Researcher: How does a small binder grip a helical surface where a few leucines lie among charged and polar side chains? It has to cover the greasy spots while finding partners for the charges it takes out of water. The target is a valyl-tRNA synthetase tRNA-binding arm domain-containing protein from Strongyloidea.

Target sequence: MTPRSMKQVTTGPRQPIAAVFKANAAITPQEQLQKKIDKIKLKLTEIAKLEERINSGDIIPLPNQVAKVNRKTEYENEIEKLTEEMEKL

The starting minibinder, 68 residues long: PSLLDIIIMISDIFDRAQYMLETTGDRRATLAWFRRNMRPYSRYGKPAYEEYEDDPTGREFVSIILNN

The two are predicted to dock like this:
Amino acid sequence: MTPRSMKQVTTGPRQPIAAVFKANAAITPQEQLQKKIDKIKLKLTEIAKLEERINSGDIIPLPNQVAKVNRKTEYENEIEKLTEEMEKL
Amino acid sequence: PSLLDIIIMISDIFDRAQYMLETTGDRRATLAWFRRNMRPYSRYGKPAYEEYEDDPTGREFVSIILNN
């Protein structure tokens, strides 16, 4: 039983773990997955607003906007997949 | 307007510019239209480009706009 984590004068190095930041190695897999999830959540919010404007008659959607809305389920499935991967970390 | 409203308006500008390019093939006119409509949102341009590039249909369009 040895509390060796002495926080006092034994902490001399100025280099935090950030030195292992290279090539995404410094970004944890959890952070990487969370960033992907956040981007897709934003895209889903975008789609929900687009649907709202279409349904209210505020806009007539362009064909590429219709295609974007039609991919809603694909984005939802991707979030579910990424969330499961994150929970295994 | 909220940050979400700004993002939605920027996304609409990207969608319309992409559609204009696809239907007319006129890169110069499309770029001029895009730049004019994005001017109020110029400080959000780079983050919006990154978000649009994650869309399979948007990646090529962003490359065309940025290289002109």
């Amino acid at each position: 039983m040895t509390p060796r984590s002495m926080k006092q004068v034994t902490t001399g190095p100025r280099q935090p773990i950030a030195a292992v930041f290279k090539a995404n190695a410094a970004i944890t897999p959890q952070e990487q997955l969370q960033k992907k999830i956040d981007k897709i959540k934003l895209k889903l919010t975008e789609i929900a607003k687009l649907e709202e404007r279409i349904n209210s008659g505020d806009i007539i959607p362009l064909p590429n906007q219709v295609a974007k809305v039609n991919r809603k389920t694909e984005y939802e499935n991707e979030i579910e997949k990424l969330t499961e991967e994150m929970e295994k970390l | 307007p909220s940050l979400l409203d700004i993002i939605i308006m920027i996304s609409d500008i990207f969608d319309r510019a992409q559609y204009m390019l696809e239907t007319t093939g006129d890169r110069r006119a499309t770029l001029a239209w895009f730049r004019r409509n994005m001017r109020p949102y110029s400080r959000y341009g780079k983050p919006a480009y990154e978000e649009y590039e994650d869309d399979p249909t948007g990646r090529e369009f962003v490359s065309i706009i940025l290289n002109n």

Modeller: None of these binders has been made or assayed, so every structure and binding effect is a prediction. At the start, the binder's first helix lays L4, I7 and I8 against the target's L42, T45, E46 and K49. Further along, its S11, D12 and D15 make polar contacts, while R16 and Y19 cover target L62. Each mutant is compared with the working design, the best one so far.

Researcher: Do D15E and D54Q make the binder bind better?

Modeller: No, it is predicted to bind far worse. Binder D15 hydrogen-bonds to target N64 and Q65 and pairs with K68, while D54, in a loop, pairs with target K39. The mutant cannot be placed reliably. Glutamate keeps the charge, so reach may matter at position 15, though losing the charge at 54 could also be responsible.

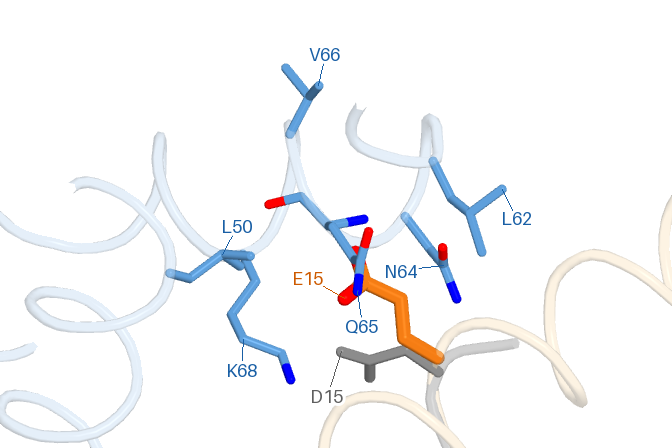
D15E laid onto the earlier pose, with the old side chain gray, the new one orange, and target residues including N64, Q65 and K68 blue. Each close-up shows one of several predicted models, with close polar atoms joined by dashes; only those that persist from model to model count as bonds in the text.

Researcher: Predict the outcome of D12R with D15T on complex formation.

Modeller: It is predicted to be strongly disfavoured, with no dependable bound arrangement. Both aspartates hydrogen-bond to target Q65 in the working design. Threonine cannot replace the salt bridge to target K68, and arginine may be repelled by target R53.

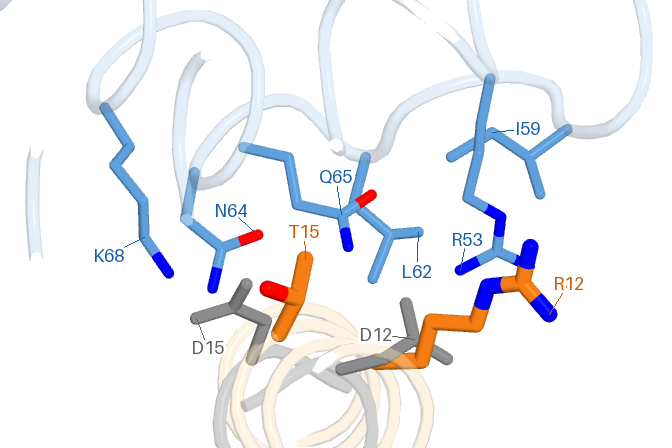
D12R and D15T laid onto the earlier pose, near target R53, Q65 and K68.

Researcher: Might the R16T, N37K mutant bind more poorly?

Modeller: No; it should bind better, and it becomes the working design. Threonine only grazes target L62, where arginine rested, and position 37 on the second helix has no lasting contact either way. Binder D12, however, gains a salt bridge to target R53. Perhaps removing the arginine one turn away frees D12, but neither change can be credited alone.

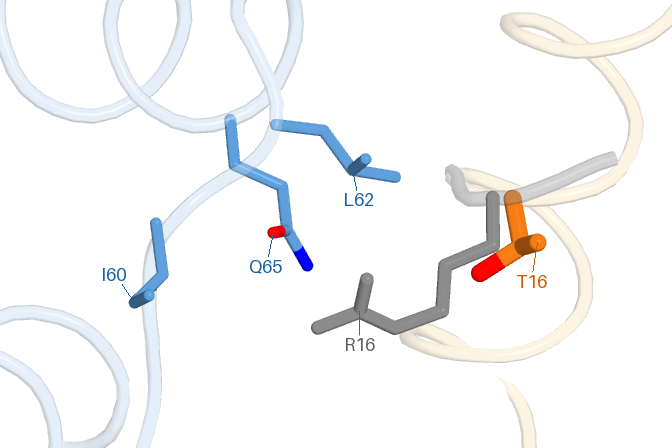
R16T beside target I60, L62 and Q65.

Researcher: What do L4E and E51D do to affinity?

Modeller: They lower predicted affinity sharply. Position 4 still lies against target T45, but the shorter D51, on the third helix, loses E51's salt bridge to target K43. Binder I8 also leaves target E46, D54 parts from target K39, and D15 comes near the like charge of target E46.

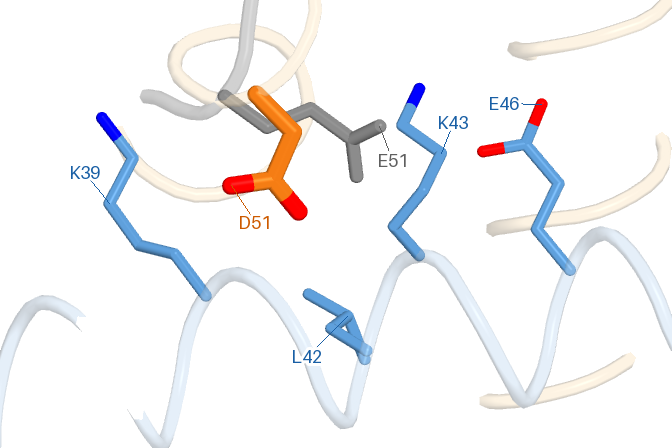
E51D with target K39, L42, K43 and E46.

Researcher: Does D15Y with E51W improve binding?

Modeller: No, predicted binding is far worse, and the binder's placement becomes uncertain. Aromatic rings replace the carboxylates that pair with target K68 and K43, so both lost charge and added bulk are plausible causes.

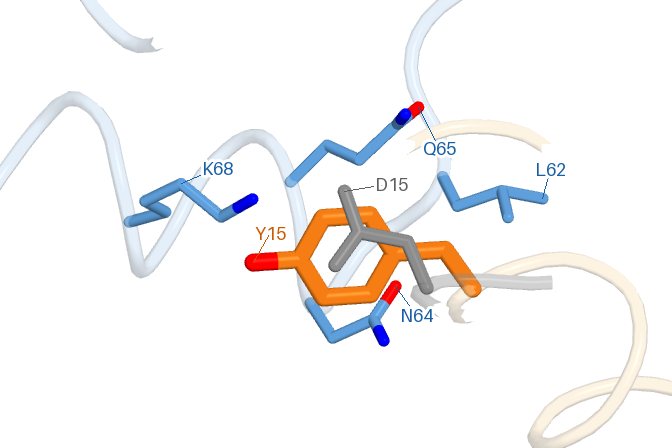
D15Y laid onto the earlier pose, near target L62, N64, Q65 and K68.

Researcher: How would D12W and D54Q affect complex formation?

Modeller: It is predicted to be heavily disfavoured, with no trustworthy pose to inspect. Binder D12 ordinarily links target R53 and Q65, and D54 reaches target K39. Neutral replacements cannot keep either salt bridge, which probably loosens separate parts of the interface at once.

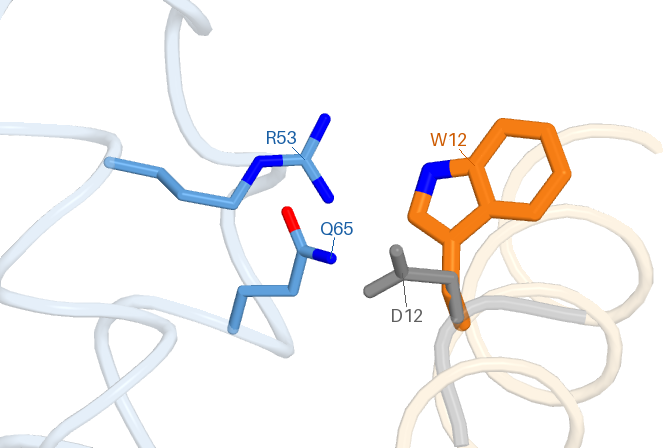
D12W beside target R53 and Q65.

Researcher: Might S11Y with D12L weaken binding?

Modeller: Yes, much poorer binding is expected, and no clear docking emerges. The binder's small S11 fits against target E46, where tyrosine may lack room. Leucine is close to aspartate in size but offers nothing polar to target R53 or Q65.

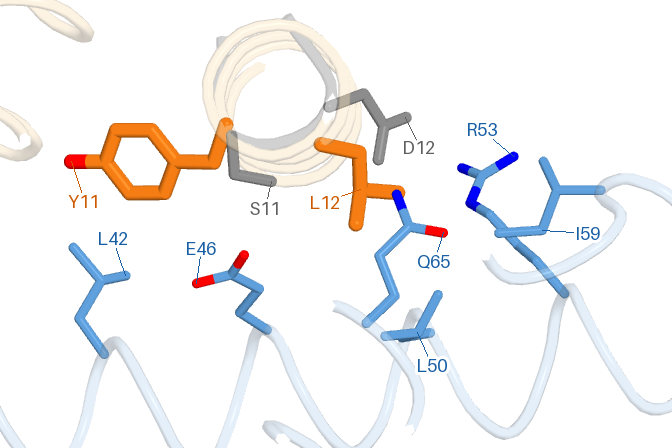
S11Y and D12L among target residues including E46, R53 and Q65.

Researcher: What happens to affinity with D15L and E51Q?

Modeller: Computed affinity falls steeply, leaving no reliable pose. These changes roughly preserve size while removing the charges that meet target K68 and K43. That suggests filling the space is not enough, at one position or both.

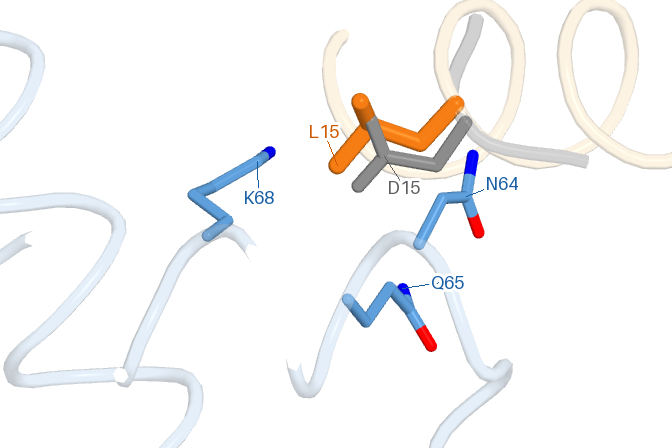
D15L laid onto the earlier pose, near target N64, Q65 and K68.

Researcher: Do E51R and Y52M give better binding?

Modeller: No, it is predicted to be worse. R51 lies against target L42 but gives up the salt bridge to K43, and M52 loses tyrosine's light touch on target E46. Binder S11 also stops nestling against that glutamate, and D12 loses its hydrogen bond to target Q65. Any relief from removing an acid near target E46 seems outweighed.

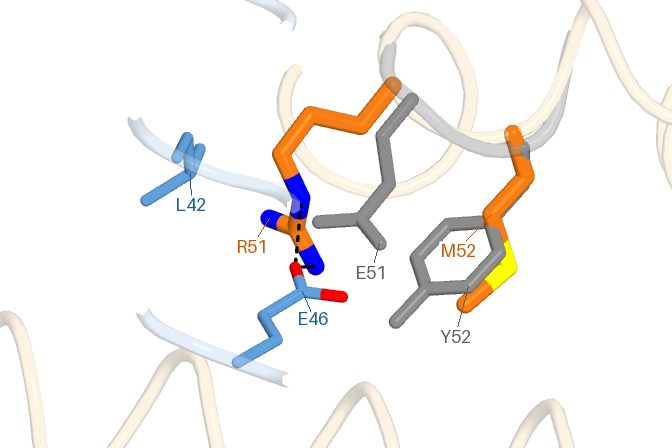
E51R and Y52M near target L42 and E46, with the old binder laid onto the new pose.

Researcher: Predict what Q18K and P47E do to complex formation.

Modeller: It is predicted to be favoured, and both changes join the working design. Position 18 only brushes target N64 before and after, and position 47 makes no persistent contact. The binder shifts, and its E51 now also rests on target L42. Replacing proline may alter how the third helix sits, but the changed residues' own contacts don't explain the gain.

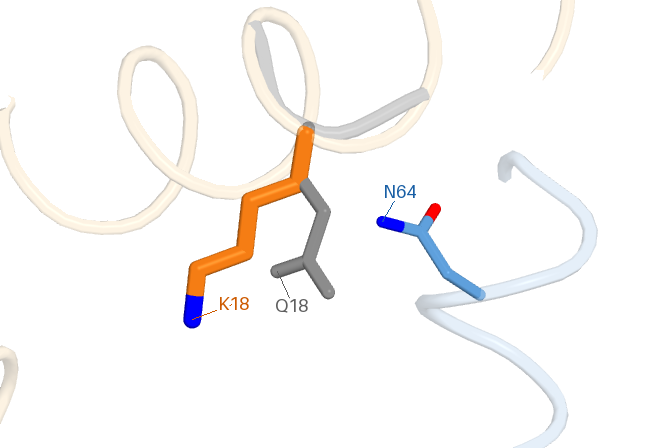
Q18K near target N64, with the old binder laid onto the new pose.

Researcher: Would you expect F14W with R28K to bind more poorly?

Modeller: Yes, poorer binding is expected. These positions, on the first and second helices, have no stable hold on the target in either form, so the contacts leave this unexplained.

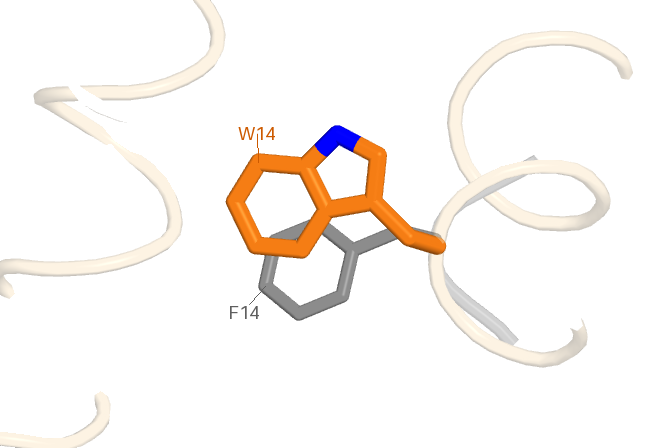
F14W, with no target residue close enough to be drawn.

Researcher: What do the binder changes K46E and Y52W do to affinity?

Modeller: They greatly lower modelled affinity. Neither new residue, both on the third helix, engages the target, although Y52 had skimmed target E46. The binder moves: L4 settles onto target T45, but I8 leaves target E46 and E51 loses its bridge to target K43. The harm looks indirect.

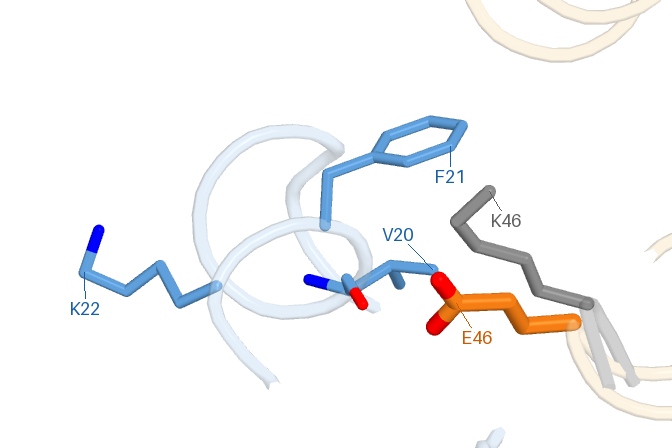
Binder K46E with target V20, F21 and K22.

Researcher: Does L4E with G45E strengthen binding?

Modeller: No, predicted binding is far weaker. In a shifted pose, E4 presses on target T45, which leucine only grazes in the working design, while binder loop position 45 stays unengaged. Closer contact need not help, since partly burying a carboxylate can cost more than it returns.

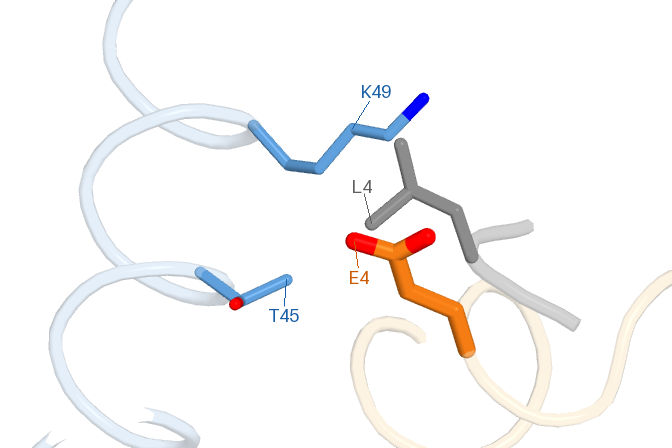
L4E beside target T45 and K49.

Researcher: What is the outlook for complex formation with T16L and G45Q?

Modeller: It is predicted to be disfavoured. Leucine restores fuller contact with target L62, while Q45 finds no partner. As the binder shifts, its L4 meets target T45 and its E53 pairs with target K39, but S11 and E51 lose their packing on target E46 and L42, respectively. The trade appears unprofitable.

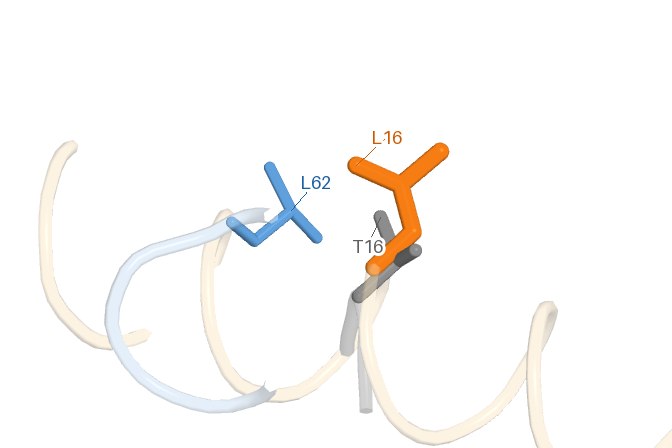
T16L beside target L62.

Researcher: Might L4E with G45Q bind less well?

Modeller: Yes, far poorer binding is expected. E4 only skims target T45 and K49, forming no salt bridge with the lysine, and Q45 has no regular contact. The pose moves and binder I8 comes off target E46, which may contribute.

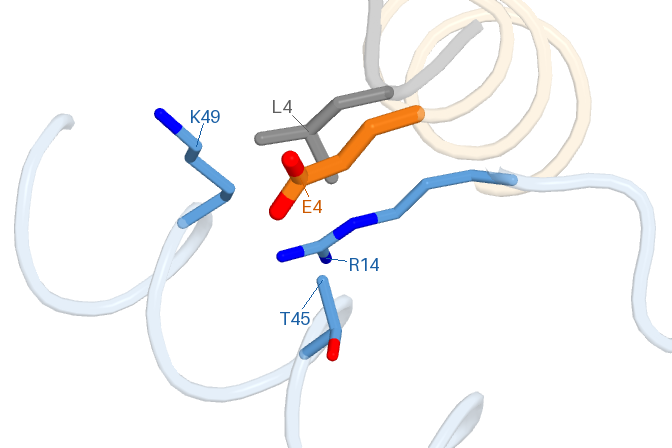
L4E near target R14, T45 and K49, with the old binder laid onto the new pose.

Researcher: How does affinity respond to E51D and I64E?

Modeller: It is predicted to drop. Binder E51 reaches target L42 and K43, whereas aspartate, one carbon shorter, rests on K39 in a shifted pose. Position 64, on the fourth helix, has no steady contact either way, though a charge there might disturb the fold.

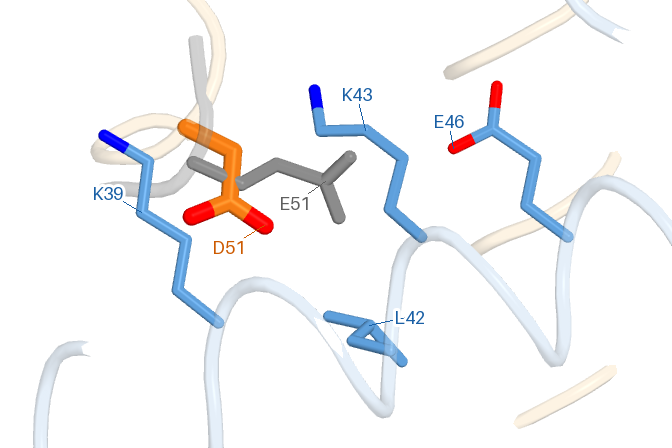
E51D beside target K39, L42, K43 and E46.

Researcher: Do L4E and F14W together improve binding?

Modeller: No, modelled binding is much worse. E4 moves against target T45 and W14 remains unengaged, while the displaced binder loses the packing of I8 on target E46 and of E51 on target L42. L4E has now fared badly with different partners, which implicates it without isolating it.

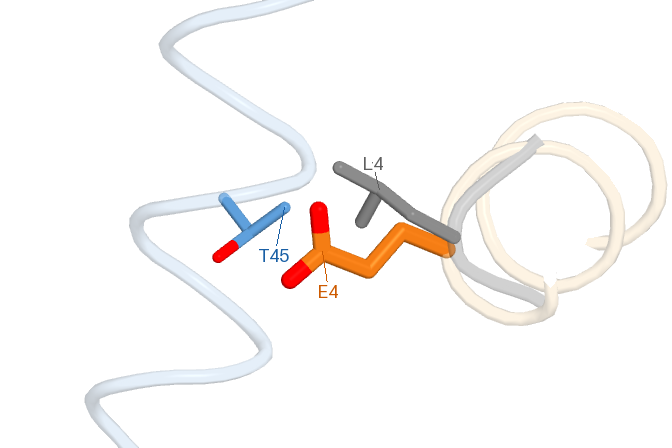
L4E near target T45, with the old binder laid onto the new pose.

Researcher: Predict the effect of W33Y and E51D on complex formation.

Modeller: It is predicted to be disfavoured. Position 33, on the second helix, has no lasting target contact before or after. D51 again gives up target L42 and K43, and only brushes K39. The binder shifts, its E50 replaces D54 as that lysine's partner, and L4 meets target T45, apparently without making up the loss.

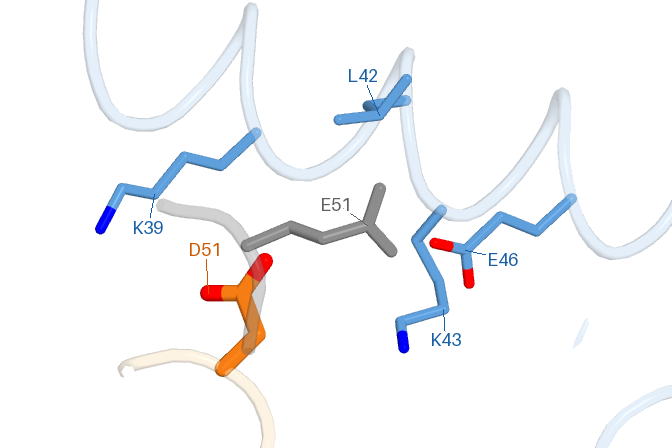
E51D among target K39, L42, K43 and E46.

Researcher: Which design comes out best overall?

Modeller: The one carrying R16T, Q18K, N37K and P47E. It is predicted to bind far better than the start, with a confidently modelled interface.

Its sequence: PSLLDIIIMISDIFDTAKYMLETTGDRRATLAWFRRKMRPYSRYGKEAYEEYEDDPTGREFVSIILNN

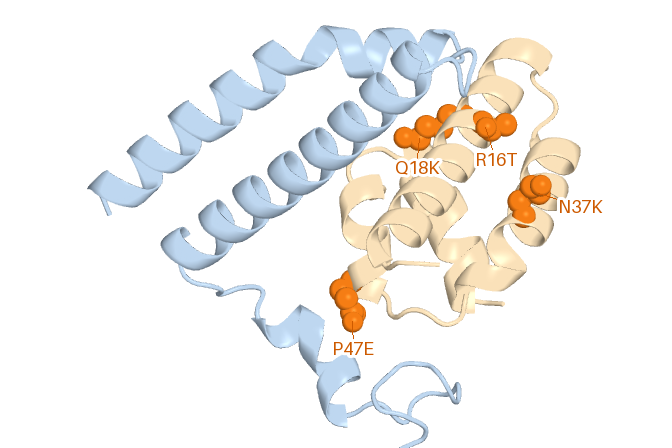
The whole final complex, with the target pale blue, the binder pale orange, and side chains that differ from the start as orange spheres.

Researcher: So what does this target want from a binder?

Modeller: The predictions favour a helix with hydrophobic contacts flanking a polar middle. On one side, binder I7 covers target L42, and I8 lies along target E46 and K49. On the other, Y19 covers target L62 and P63, though none of these binder residues is varied here. Between them, a small S11 hydrogen-bonds to target E46 and K68, D12 joins target R53 and Q65, and D15 engages target N64, Q65 and K68. Beyond that helix, the favoured residues are glutamate at 51, long enough to reach target L42 and K43, and aspartate at 54 for target K39.

Because the changes come in pairs, each position's preference is an inference. The predictions argue against neutralizing or reversing those acids, lengthening D15, shortening E51, putting bulk at 11 or placing glutamate at 4. They favour keeping that network intact and adjusting its surroundings, while checking that even changes away from the interface leave I8, S11 and E51 seated on the target.